# Editing a nanobody against a SnoaL-like protein

The target is a SnoaL-like domain-containing protein from Sphingomonadaceae.

Target sequence: MALEWVADFFRDADTVKIDNLAKWFADDIDLRFANNPAIRDKQTAVEVMGGFYSSIAGMKHEPVHMYAAGDDDTASQYAIVTYTRHDGRDVPLPVSSLLHRNAAGQLDKLWIYIDIAPLYAEATA

Starting nanobody, numbered sequentially rather than by an antibody scheme: QVQLVESGGALVQPGGSLRLSCAASGFNVKYWEMRWYRQAPGKEREWVAGMLAFFGVISYEDSVKGRFTISRDDARNTVYLQMNSLKPEDTAVYYCNVEKGSDYWGQGTQVTVSS

Every structure here, and every gain, loss or tie, is computed rather than measured.

## CDR2 and its neighbors

In the starting design, our first baseline, binder Leu52 rests against target Tyr120, and the backbone of binder Glu99 hydrogen-bonds to target Ser54. Is Leu52Val with Glu99Gln harmful or helpful to the complex? Harmful, the prediction says. Val52 has no stable contact, perhaps being too short, and Gln99 only grazes target Ser54. Either loss could matter.

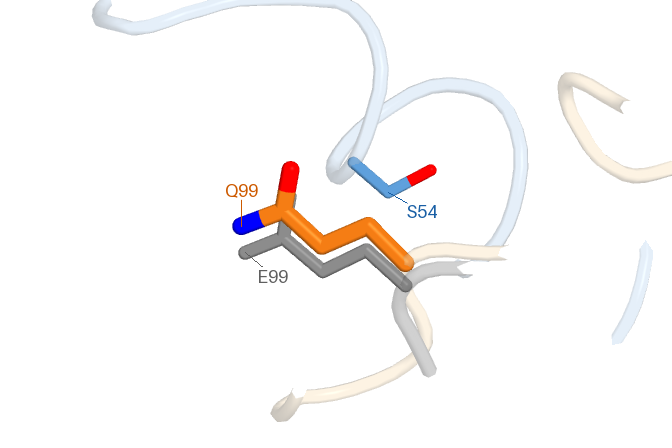
Glu99Gln beside target Ser54, with the old side chain gray, the new one orange and the target blue. These views use one predicted model apiece and draw its polar contacts as dashes; a bond that most other predictions lack is treated as absent in the text.

Binder Phe55 nestles among target Phe33, Phe52, Ile116 and Tyr120. Does Phe55Leu weaken binding? Yes, predicted binding falls sharply. Leucine misses target Ile116, and the contacts of binder Leu52 and Glu99 disappear too. This hydrophobic pocket probably needs a full ring to fill it.

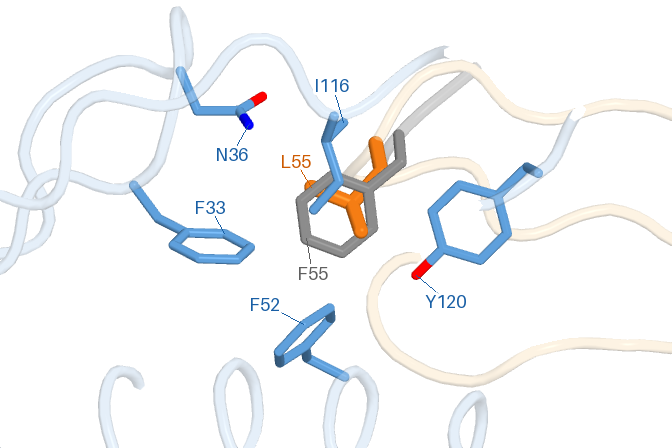
Phe55Leu among target Phe33, Phe52, Ile116 and Tyr120.

Next door, binder Phe54 lies against target Asn36 and Val48. Does Phe54Asn reduce affinity? Yes, the expected drop is large. No reliable bound arrangement emerges, but a small polar amide is plausibly poor cover for the target's valine.

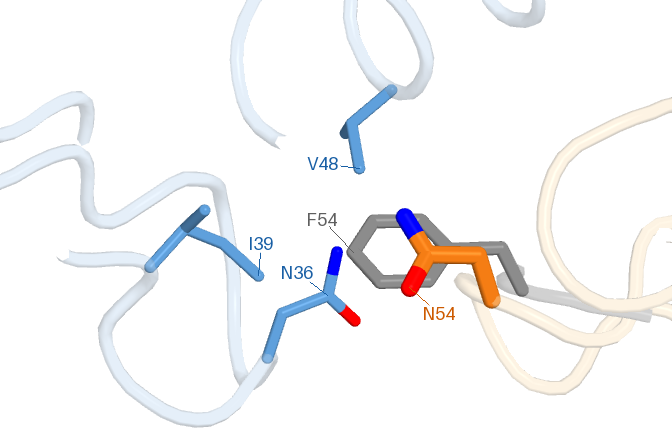
Phe54Asn near target Asn36, Ile39 and Val48.

Binder Tyr31 covers target Thr44, Glu47 and Val48, while binder Val57 meets target Tyr120 and binder Glu99 bonds to target Ser54. Are Tyr31Gln, Val57Ile and Glu99Ser together harmful or helpful? Very harmful, by prediction. The nanobody cannot be placed with confidence, so contacts cannot tell us which edit is responsible.

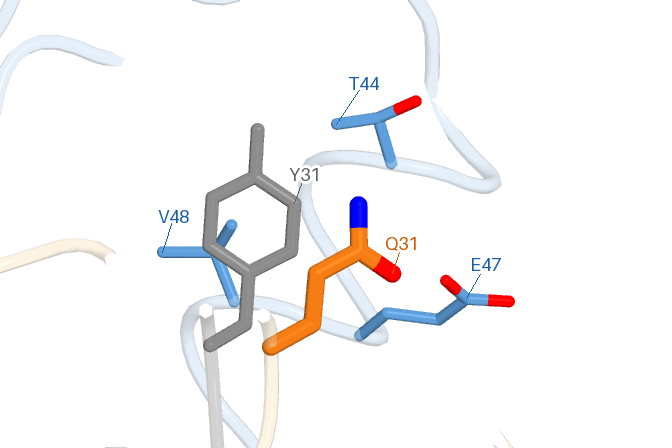
Tyr31Gln beside target Thr44, Glu47 and Val48.

Phe55Tyr adds a hydroxyl to the ring enclosed by target Phe33, Phe52, Ile116 and Tyr120. Does it weaken binding? Yes, modelled binding is far weaker, and the complex becomes uncertain. The pocket may offer neither room nor a hydrogen-bond partner for the hydroxyl.

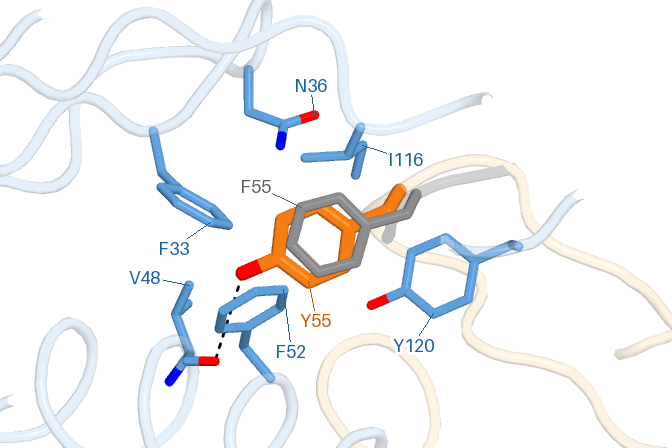
Phe55Tyr among target Phe33, Phe52, Ile116 and Tyr120.

## The target's Glu47 helix and Tyr120

Binder Asn28 hydrogen-bonds through its backbone to target Glu47. Does Asn28Thr reduce affinity? No, it raises predicted affinity and joins the baseline. Thr28 keeps the backbone bond and adds one from its side chain, so its hydroxyl likely helps hold the target's carboxylate.

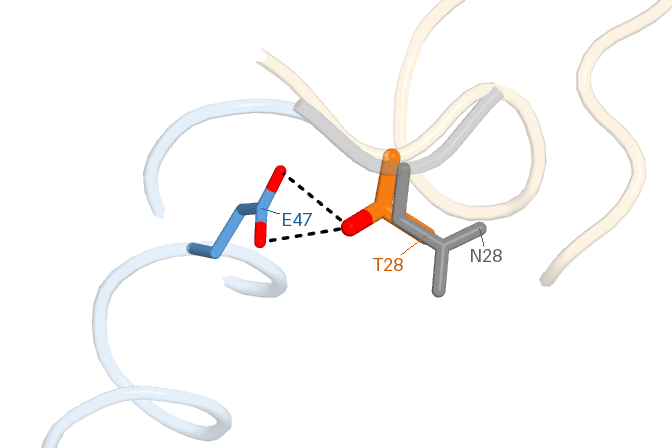
Asn28Thr beside target Glu47.

Leu52Asp puts an acid where the binder's leucine leans on target Tyr120. Is it harmful or helpful? The computed effect is severely harmful, with no dependable structure to inspect. Burying a negative charge against an aromatic ring is probably costly.

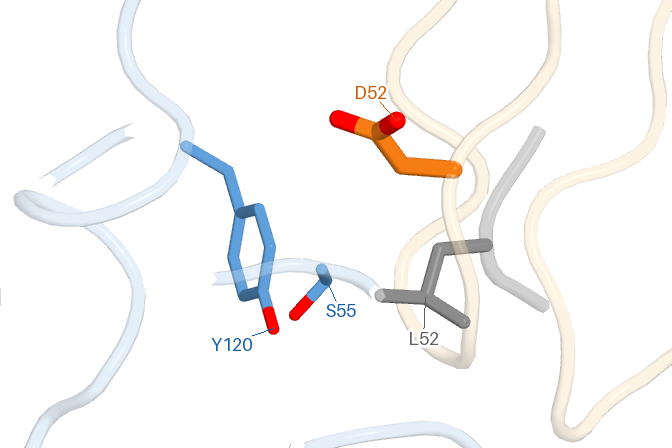
Leu52Asp near target Ser55 and Tyr120.

Binder Tyr31 still covers target Thr44, Glu47 and Val48, and binder Leu52 touches target Tyr120. In this baseline, binder Phe54 contacts target Asn36, Ile39 and Val48, its backbone bonding to that asparagine. Does combining Tyr31Asn, Leu52Val and Phe54Tyr weaken binding? Yes, greatly, in the prediction. The binder's placement is unresolved. Shrinking two contacting side chains may be the trouble, but this round isolates no edit.

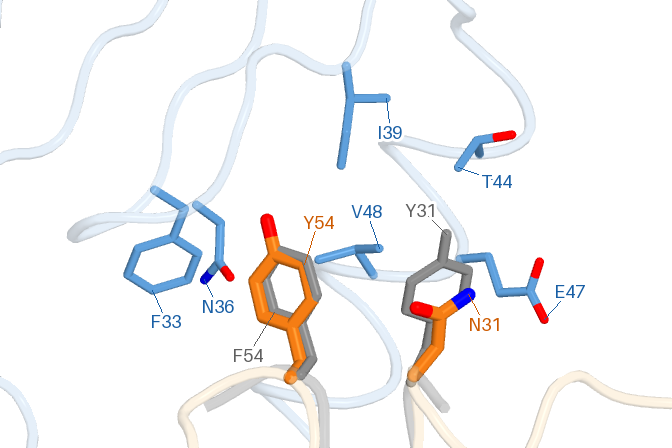
Phe54Tyr and Tyr31Asn with target Phe33, Asn36, Ile39, Thr44, Glu47 and Val48.

Tyr31Phe removes a hydroxyl from the ring over target Thr44, Glu47 and Val48, while Leu52Tyr enlarges the side chain at target Tyr120. Does the pair reduce affinity? No, computed affinity rises, and both edits enter the baseline.

Phe31 keeps the same partners. Tyr52 lies against target Ser55 and Tyr120 and hydrogen-bonds to the backbone of target Gly51 and Phe52, while binder Phe54 now reaches target Phe33. Tyrosine's mix of packing and hydrogen bonding is a tempting explanation, though neither edit is tested alone.

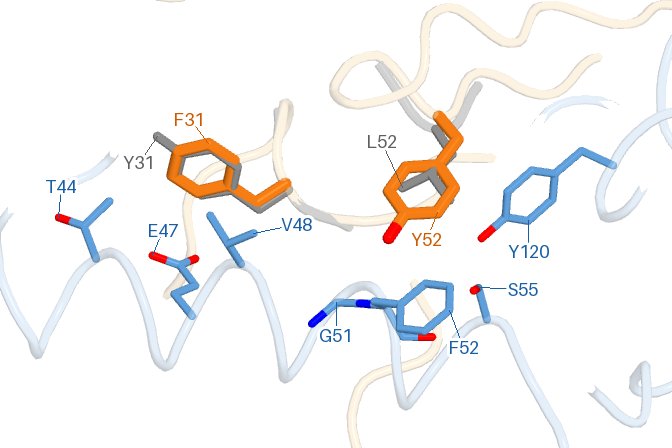
Tyr31Phe and Leu52Tyr with target Thr44, Glu47, Val48, Gly51, Phe52, Ser55 and Tyr120.

## Around target Ser54 and Ser55

While binder Tyr52 bridges the target's backbone, Ser55 and Tyr120, binder Ser59 has no regular partner and binder Lys100 just brushes target Ser54. Are Tyr52Asp, Ser59Asp and Lys100Asn harmful or helpful? Strongly harmful, as modelled, and no convincing complex forms. Aspartate at position 52 is again a suspect, although all three edits make the binder more negative, which may suit this acidic target poorly.

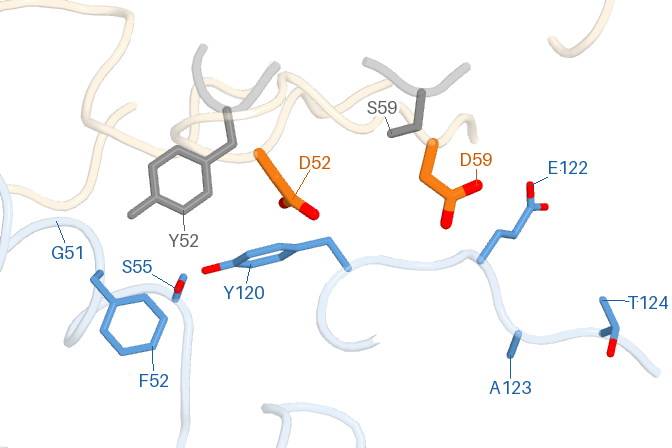
Tyr52Asp and Ser59Asp with target Gly51, Phe52, Ser55, Tyr120 and Glu122.

Binder Trp32 spreads over target Glu47, Gly50, Gly51 and Ser54, hydrogen-bonding to the glutamate, whereas binder Ser59 is unengaged. Does Trp32Arg with Ser59Leu weaken binding? Yes, it is predicted to. Arg32 touches target Gly51 and bonds to target Ser54, which loses its bond from binder Glu99. Leu59 picks up target Glu122 and Ala123. Those gains apparently cannot replace a broad ring lying where glycines leave the helix flat.

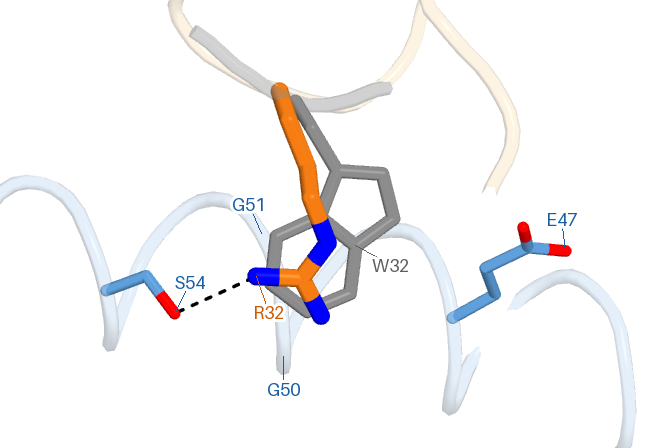
Trp32Arg over target Glu47, Gly50, Gly51 and Ser54.

## The patch beside target Asn36

Binder Phe54 now touches target Phe33, Asn36, Ile39 and Val48, with its backbone bonded to the asparagine. Does Phe54Ile reduce affinity? Yes, expected affinity drops. Isoleucine keeps the bond but loses target Phe33 and Ile39, suggesting that a ring's reach matters as well as hydrophobicity.

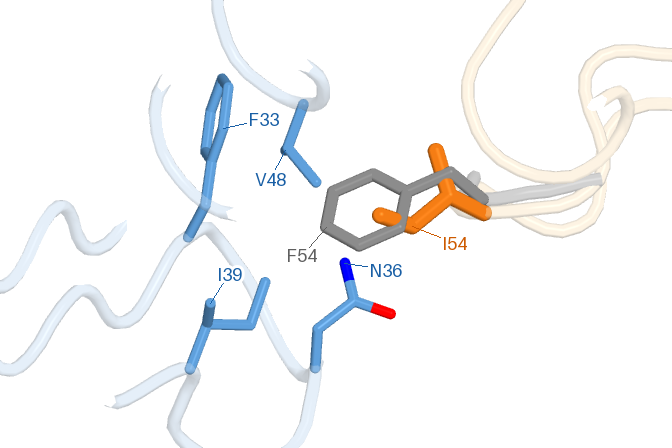
Phe54Ile with target Phe33, Asn36, Ile39 and Val48.

Phe54Tyr, this time alone, adds a hydroxyl to the ring on that same patch. Is it harmful or helpful? Neither: the prediction is roughly neutral, and the baseline keeps phenylalanine. Tyr54 retains the backbone bond and every partner except target Ile39, while binder Lys65 gains a salt bridge to target Glu122. Either ring seems acceptable here.

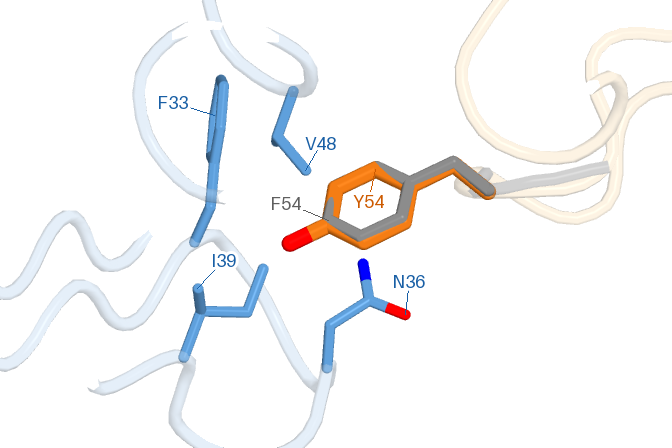
Phe54Tyr with target Phe33, Asn36, Ile39 and Val48.

## CDR1 along the helix

Binder Glu33 makes only glancing contact with target Ser55. Does Glu33Leu weaken binding? No, predicted binding looks unaffected, and the edit is not kept. Leu33 merely skims target Thr124, so there is probably little gained or lost.

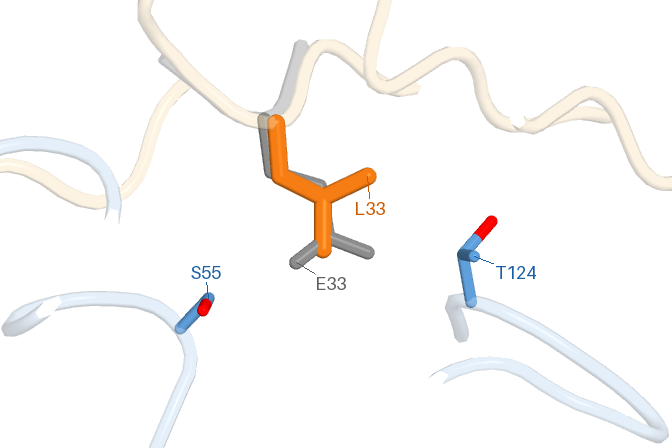
Glu33Leu near target Ser55 and Thr124.

Binder Phe31 and Trp32 cover the target helix from Thr44 to Ser54, while binder Ser59 remains free. Do Phe31Asn, Trp32Gly and Ser59Arg reduce affinity? Yes, computed affinity falls steeply. Asn31 bonds to target Glu47 and touches target Val48, but Gly32 and Arg59 hardly engage. Binder Tyr52 trades target Ser55 and Tyr120 for new contacts at target Val48 and Gly51. Losing both rings likely outweighs the new hydrogen bonds.

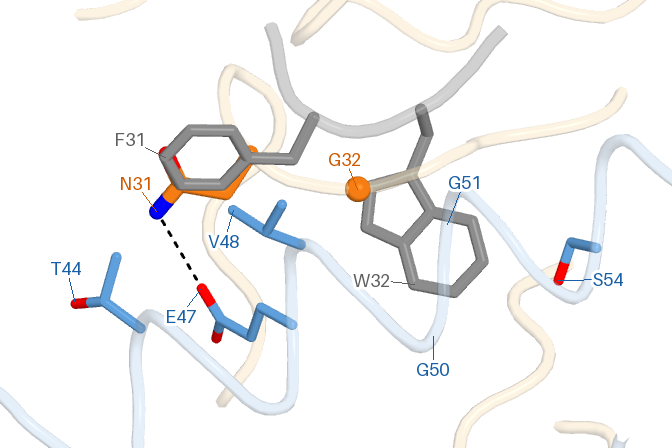
Phe31Asn and Trp32Gly along target Thr44, Glu47, Val48, Gly50, Gly51 and Ser54.

Binder Phe27 and Glu33 scarcely reach target Glu47 and Ser55, respectively, and binder Phe54 occupies the patch around target Asn36. Are Phe27Leu, Glu33Gln and Phe54Tyr harmful or helpful? Helpful, according to the prediction, and all three join the baseline.

Leu27 stays peripheral, Gln33 settles against target Ser55, and Tyr54 again keeps all but target Ile39. Since Phe54Tyr alone is neutral, the gain probably involves the other edits, perhaps through glutamine's closer contact and lack of charge.

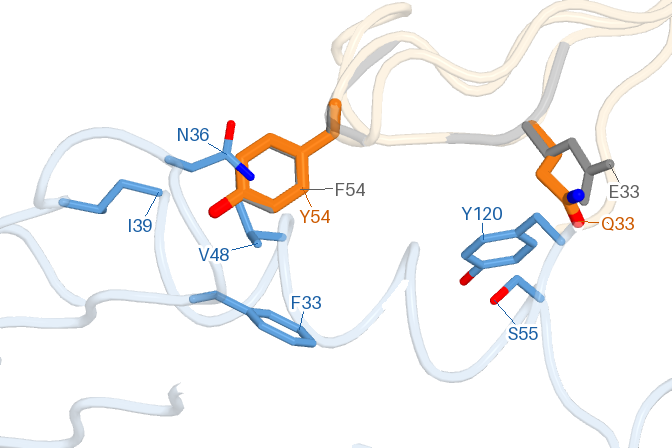
Phe54Tyr and Glu33Gln with target Phe33, Asn36, Ile39, Val48, Ser55 and Tyr120.

Binder Leu27 sits at the fringe of target Glu47, and binder Phe31 spans target Thr44, Glu47 and Val48. Does Leu27Arg with Phe31Leu weaken binding? Yes, the modelled loss is large. Arg27 bonds to target Thr44, and both it and binder Lys100 form salt bridges to target Glu47. However, Leu31 touches only that glutamate, binder Thr28 loses its bonds to it, and binder Gln33 leaves target Ser55. The charge pairs seem a poor trade for that fit.

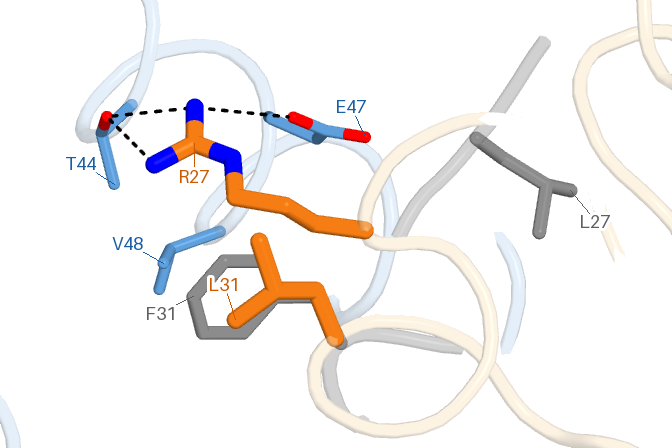
Phe31Leu and Leu27Arg beside target Thr44, Glu47 and Val48.

## The whole interface

The best design carries Phe27Leu, Asn28Thr, Tyr31Phe, Glu33Gln, Leu52Tyr and Phe54Tyr. It is predicted to bind far better than the start, with a confidently modelled interface.

Final sequence: QVQLVESGGALVQPGGSLRLSCAASGLTVKFWQMRWYRQAPGKEREWVAGMYAYFGVISYEDSVKGRFTISRDDARNTVYLQMNSLKPEDTAVYYCNVEKGSDYWGQGTQVTVSS

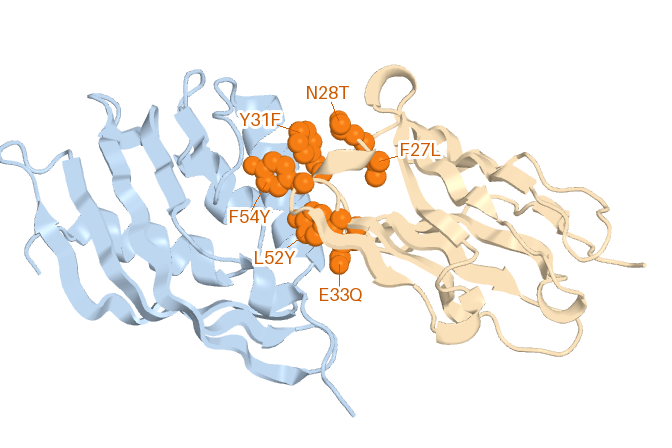
The final complex, with the target pale blue, the binder pale orange and side chains that differ from the start as orange spheres.

The predictions favor an aromatic binding face. In CDR2, that means phenylalanine at position 55 for the hydrophobic pocket, where both leucine and tyrosine fare badly, and either phenylalanine or tyrosine at 54. Tyrosine at 52, which arrives together with Phe31, both packs against target Tyr120 and bonds to the target's backbone.

In CDR1, they favor threonine at 28 to hold target Glu47, with a ring at 31 and tryptophan at 32 to cover the helix. Leucine at 27 and glutamine at 33 have support only as part of a combination.

They argue against an acid at 52 and against swapping the contacting rings for smaller or charged side chains, even in designs that gain hydrogen bonds or salt bridges.